The starting design, a 72-residue minibinder, was modelled against a FeoA domain-containing protein from Lachnospiraceae, with its second strand paired to a target strand and its second helix lying alongside.

Target: MTLTEGKIGCVYQVERLQVKETVTRRLEALGVNEQTKITILNNKRNGSTIIRVRGTRLALGRLITDGIFIKEVQG

Starting binder: MELSEKEKEEIKELGELARKLGASEKFTDFAVDAFKDFLREADANGEKIKSVEFFKDDNGKPDSMAVQAKKQ

This is the structural model for those sequences.
Amino acid sequence: MTLTEGKIGCVYQVERLQVKETVTRRLEALGVNEQTKITILNNKRNGSTIIRVRGTRLALGRLITDGIFIKEVQG
Amino acid sequence: MELSEKEKEEIKELGELARKLGASEKFTDFAVDAFKDFLREADANGEKIKSVEFFKDDNGKPDSMAVQAKKQ
């Protein structure tokens, strides 16, 4: 499933990133890579998603959220 | 909880910066709204905003934002 489909308050684990290389590099520098746990804090109607990864909060547009693949984790 | 006058000015400045970088009105509204929530969370957790970064799409327009906060 993609990050766009994630549920508020749930924790997911990143399976892979399929976004532009420049965006991938920035996400990895912020600690977002394969196996990273992320928390979905909020969703917006246009498909944009607000997440937390460690000490970073990200407000991601749909183009990016459609390219981040996630799986459920416990909790 | 009400944001301070300083925080309200920071939100205004964020919106102006996003527009100067070529952000759409839709993204600017999204970023401002998200930033307000980040400020409220930071205040509640005793954190300060450390940095704000915009990510650009293929057209050079901001379409995502990262905000880092640090415990005081």

The binder's Asp63, Met65 and Val67 formed backbone hydrogen bonds with target Gly61, Ala59 and Arg57, respectively. Binder Phe30, Phe38 and Phe55 supplied nonpolar packing, while acidic side chains paired with target Lys20, Arg26 and Arg57. All structures and effects described here were computed for the predicted interface, and none was measured. Each trial changed the best binder so far, called the incumbent.

Trial 1 made A66W+Q68Y on the second strand, where Ala66 grazed target Leu30, Arg57 and Leu58, and Gln68 hydrogen-bonded to target Thr56. The variant ranked lower and could not be placed reliably. Two large rings may have crowded the paired strands.

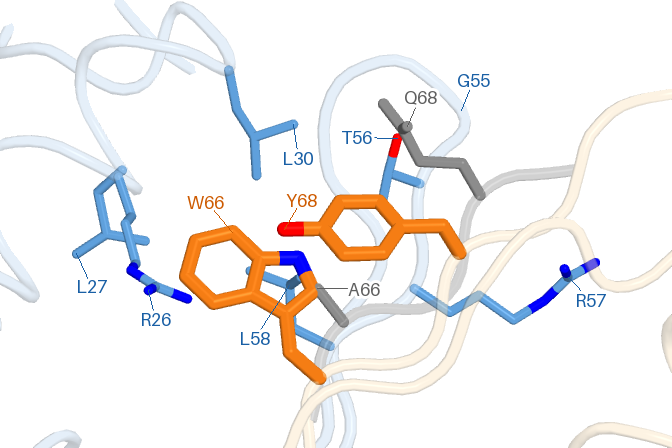
A66W+Q68Y near target Leu30, Thr56, Arg57 and Leu58, with old side chains in gray, new ones in orange and target residues in blue. Here and below, any dashes link polar atoms that lie close in one sampled model; the text goes by what most predictions agree on, which may be fewer bonds.

In trial 2, E53W+A69N replaced a first-strand glutamate paired with target Arg26 and a second-strand alanine just reaching target Gly55 and Arg57. The pair was predicted to be neutral. Trp53 lay against target Leu30 and Asn69 made a backbone hydrogen bond with target Gly55, perhaps offsetting the lost salt bridge.

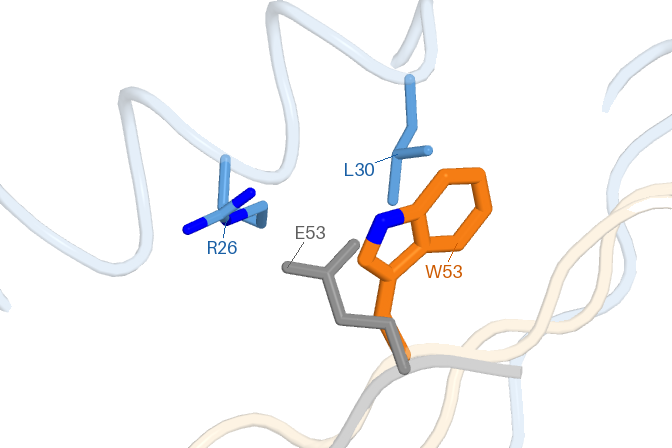
E53W with target Arg26 and Leu30.

Trial 3 applied F38A+E41D to the second helix. Phe38 had covered target Ile50, Arg57 and Ala59, and Glu41 had formed a salt bridge with that arginine. The ranking stayed about level. Ala38 made little contact, but Asp41 paired with both Arg52 and Arg57 of the target, so charge pairing may have compensated for the missing ring.

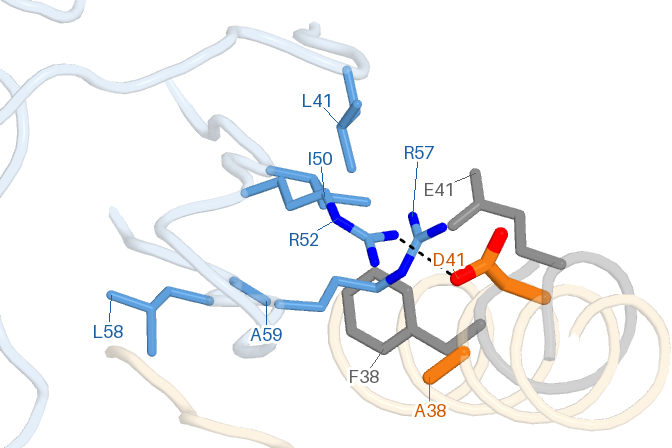
F38A+E41D near target Ile50, Arg52, Arg57 and Ala59.

Trial 4, D58T+A66E, altered a loop aspartate paired with target Lys20 and the lightly contacting Ala66. The modelled interaction became much weaker, with no dependable pose. Placing a carboxylate near target leucines was plausibly costly, although the removal of the loop charge could also have contributed.

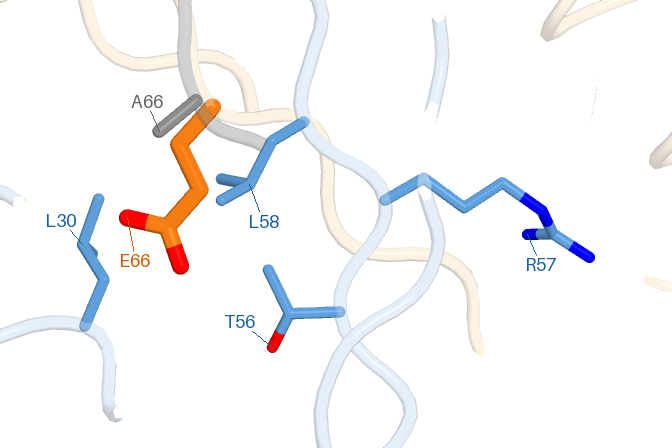
A66E near target Leu30, Thr56, Arg57 and Leu58.

D58E+S64H, in trial 5, changed the same aspartate along with Ser64, which rested on target Leu60 and hydrogen-bonded to the backbone of target Gly61. This was expected to hurt. His64 touched target Val23, Leu60 and Ile64 but lacked the hydrogen bond, Glu58 merely lay against target Lys20, and binder Glu53 lost its salt bridge. The added packing apparently did not repay these polar losses.

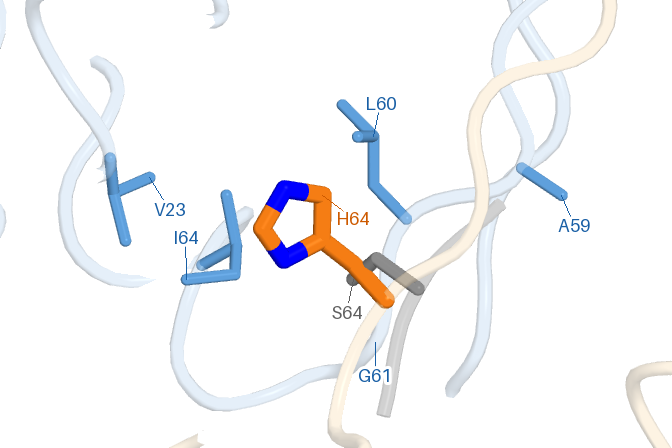
S64H among target Val23, Leu60, Gly61 and Ile64.

Trial 6 combined F38L+F55I, replacing the helix ring over target Ile50, Arg57 and Ala59 and a first-strand ring against target Arg26, Leu30 and Ile64. Little changed in the ranking. Leu38 retained target Arg57, Ile55 met target Val23, and binder Glu41 gained a salt bridge with target Arg52. Neither ring seemed indispensable in this pose.

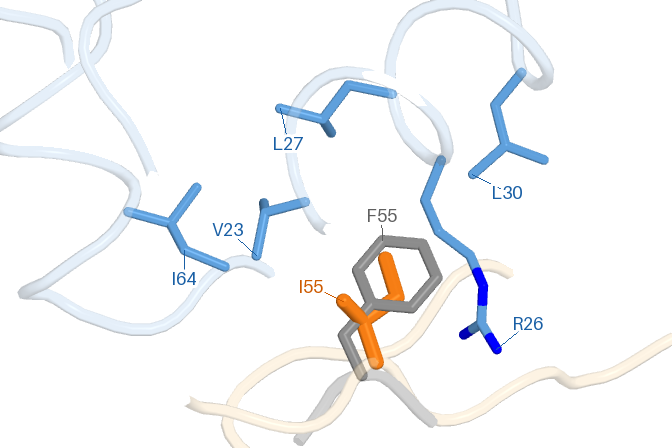
F55I near target Val23, Arg26, Leu30 and Ile64.

Trial 7 introduced F30T+D63I. Phe30, on the second helix, had contacted target Lys44, Ser48, Ala59 and Leu60, while Asp63 had paired through its backbone with target Gly61. The modelled interaction grew stronger, and the variant became the incumbent. The binder shifted, bringing Thr30 against target Asn46 and Ile63 against target Leu63. Its strand slid by two residues, so that Met65 now paired with target Gly61 and Val67 with target Ala59, and its Glu41 reached target Lys44. Removing the bulky ring may have allowed the move, and isoleucine suits a leucine neighbor, but neither change was tested alone.

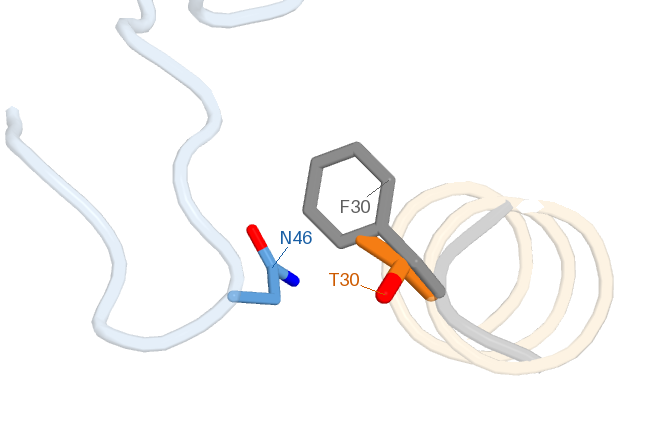
F30T beside target Asn46, with the old binder superposed on the new pose.

In trial 8, E53F+S64F replaced the partner of target Arg26 and a serine that now leaned on target Ile64. The combination was predicted to be deleterious. Phe53 met target Leu30 and Phe64 met target Leu60, Gly61 and Ile64, but binder Met65 lost its backbone bond to Gly61. A ring at position 64 may have disturbed the strand pairing, a reading consistent with the earlier histidine.

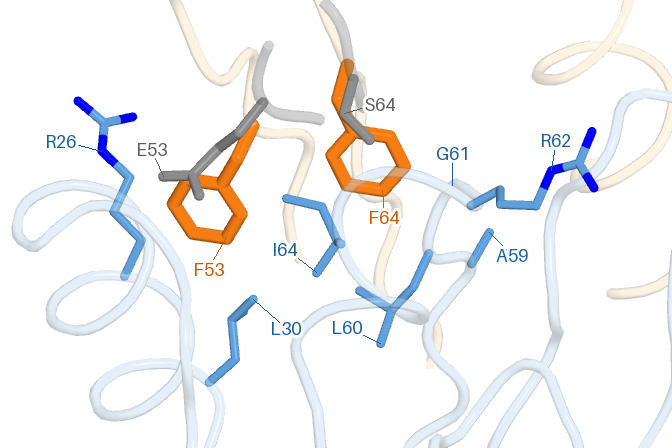
E53F+S64F near target Arg26, Leu30, Leu60, Gly61 and Ile64.

Trial 9 made E47V+I63V. Glu47, on the first strand, had both packed and formed a salt bridge with target Arg57, and Ile63 had contacted target Leu63. The result ranked below the incumbent. Val63 kept its contact, but Val47 scarcely reached the arginine, and binder Glu41 parted from target Lys44. Lost charge pairing was a plausible cause.

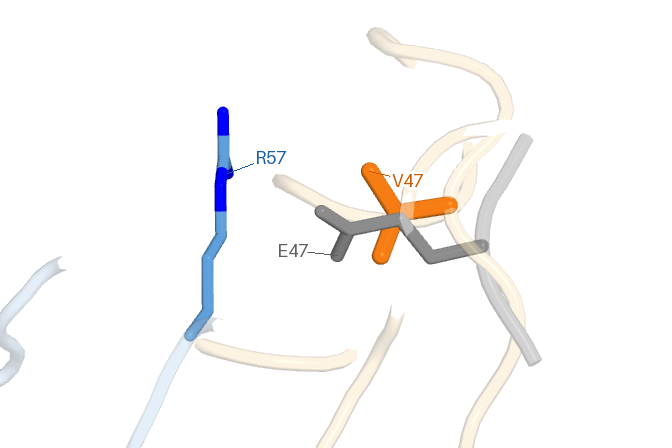
E47V beside target Arg57.

Trial 10, E2P+K56E, changed a loop residue with no consistent target contact and a first-strand lysine that brushed target Lys20. The predicted effect was neutral. Pro2 still had no steady partner, while Glu56 formed a salt bridge with target Arg26. That arginine already had binder Glu53 as a partner, which may explain the lack of gain.

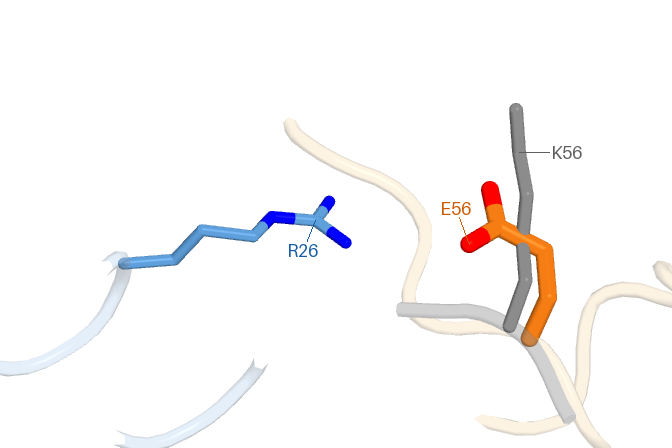
K56E beside target Arg26.

K56L+A66K followed in trial 11, involving the same lysine and Ala66, which now sat lightly against target Leu30, Ala59 and Leu60. The variant ranked far lower, and its placement was uncertain. A long, charged side chain probably fitted poorly in the nonpolar space at position 66, though Leu56 may have shared the cost.

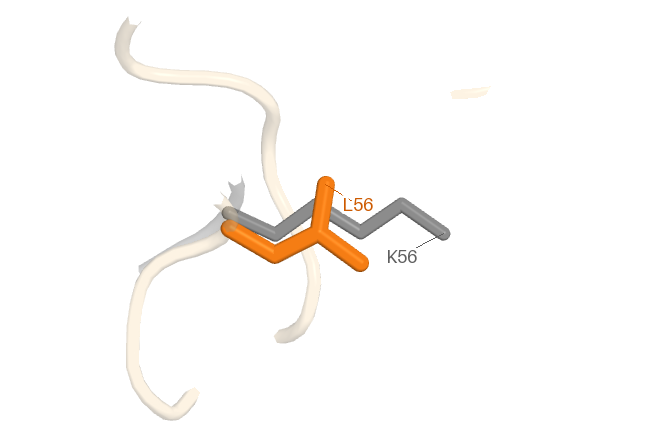
K56L, with the variant superposed on the earlier design's pose.

Trial 12 tested D37F+D57N. Asp37, on the second helix, had formed a salt bridge with target Lys44, and the binder's loop residue Asp57 had skimmed target Lys20. The modelled interaction weakened. Phe37 only grazed target Leu41 and Ile50, Asn57 had no stable contact, and binder Glu41 also lost its bridge to Lys44. Leaving that lysine without its acidic partners was a likely penalty.

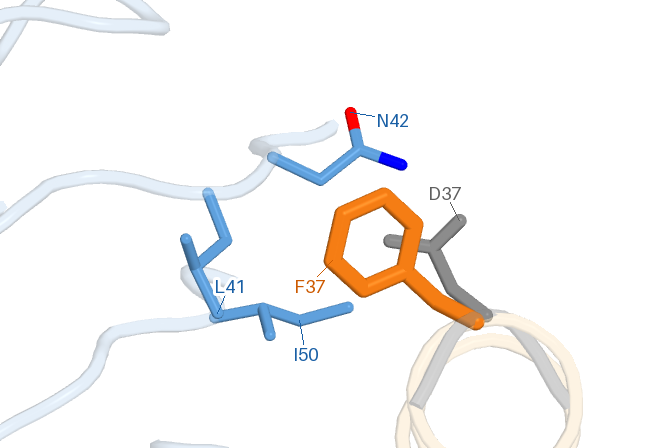
D37F near target Leu41, Asn42 and Ile50, with the old binder superposed on the new pose.

In trial 13, D37Q+A66D again replaced the aspartate paired with target Lys44 and the alanine near target Leu30, Ala59 and Leu60. The changes were expected to hurt greatly, and no reliable pose emerged. Removing a charge beside the lysine and adding one among nonpolar residues could each have been responsible.

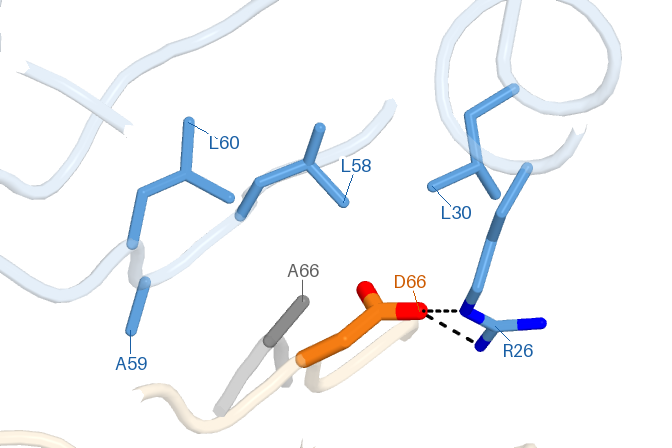
A66D near target Leu30, Leu58, Ala59 and Leu60.

Trial 14 made F55M+V67Y. Phe55 had lain against target Val23, Arg26 and Ile64, and Val67 had paired through its backbone with target Ala59. The pair was predicted to be strongly beneficial and was carried forward. Met55 kept the same neighbors, while Tyr67 retained the backbone bond and added packing on Ala59. Binder Asp33 gained packing on target Asn46, although Asp37 lost its salt bridge and Phe38 left target Ile50. The tyrosine may have filled space over the small alanine, and flexible methionine may have fitted better against the target helices.

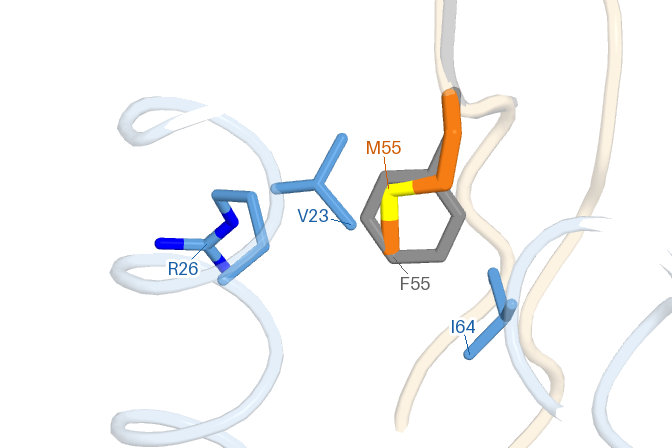
F55M against target Val23, Arg26 and Ile64.

Trial 15, I63D+Y67V, restored the starting residues at the contacts with target Leu63 and Ala59. The modelled interaction was much weaker. Asp63 still touched the leucine, a poor match for a carboxylate, and Val67 touched the alanine without the backbone bond. Both reversions may have mattered, and Met55 was not enough to preserve the gain.

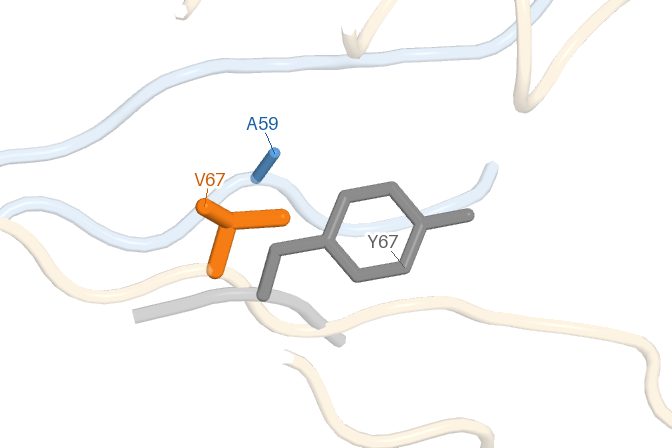
Y67V beside target Ala59.

Trial 16 paired that tyrosine reversion with a second-helix change, as D33L+Y67V. Asp33 had hydrogen-bonded to target Asn46, and Tyr67 had covered target Ala59. The variant fell far below the incumbent. Leu33 hardly reached the asparagine, and Val67 kept only its backbone bond. The repeated drop with valine suggested that Tyr67 mattered, but the lost hydrogen bond at position 33 could also have counted.

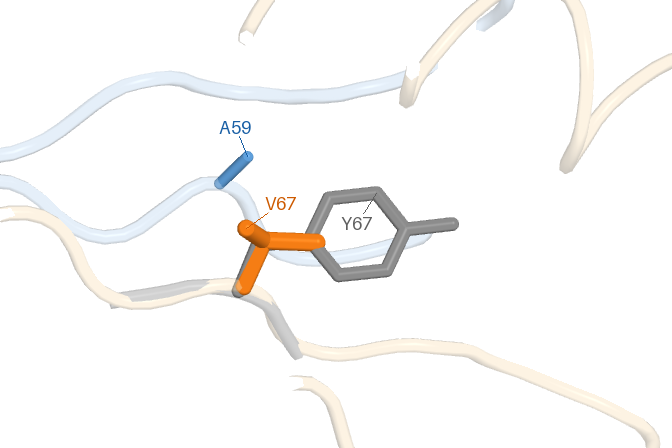
Y67V next to target Ala59.

Trial 17 applied D37M+K56Y, where Asp37 rested on target Lys44 and Lys56 lightly touched target Lys20. A strongly deleterious effect was predicted. Met37 still met Lys44, and Tyr56 made a backbone hydrogen bond with Lys20, so the contacts did not explain the drop. Losing negative charge near Lys44 was one possibility.

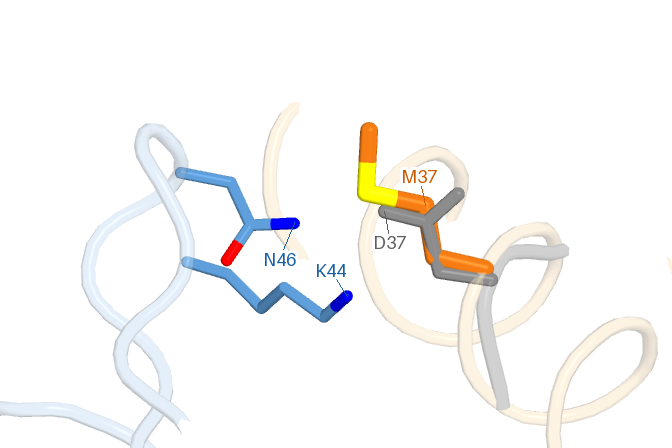
D37M near target Lys44 and Asn46.

The best design came from trial 14 and carried F30T+F55M+D63I+V67Y. It ranked far above the start, with a confidently predicted interface.

Final binder: MELSEKEKEEIKELGELARKLGASEKFTDTAVDAFKDFLREADANGEKIKSVEFMKDDNGKPISMAYQAKKQ

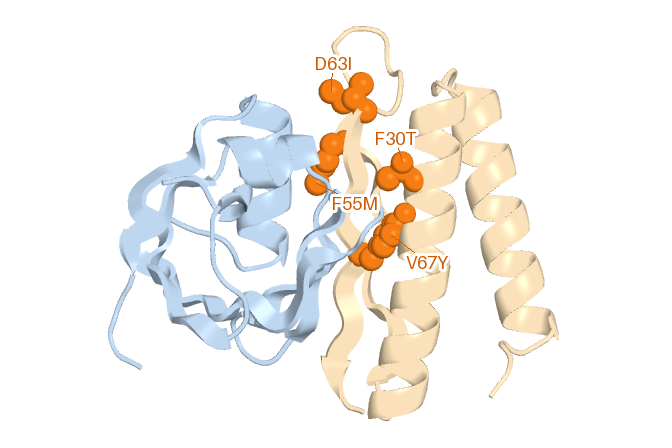
The final complex, with the target in pale blue, the binder in pale orange and side chains that differ from the start as orange spheres.

Overall, the predictions favored a binder strand whose Met65, Tyr67 and Ala69 paired through the backbone with target Gly61, Ala59 and Arg57. Around it, they favored an aromatic side chain at position 67 over target Ala59, a nonpolar one at 63 against target Leu63, and methionine at 55 against target Val23, Arg26 and Ile64. Small polar residues at binder positions 30 and 33 suited target Asn46. Acidic residues at 37 and 41 suited target Lys44, as did those at 47, 53 and 58 for target Arg57, Arg26 and Lys20, respectively, although the one at 53 appeared replaceable in the starting pose.

The predictions disfavored bulky or charged residues at binder position 66, rings at 64, and loss of the acid at 37 or 47. Because every trial made two changes at once, these preferences remain inferences from pairs, and the most consistent was to keep position 66 small and uncharged.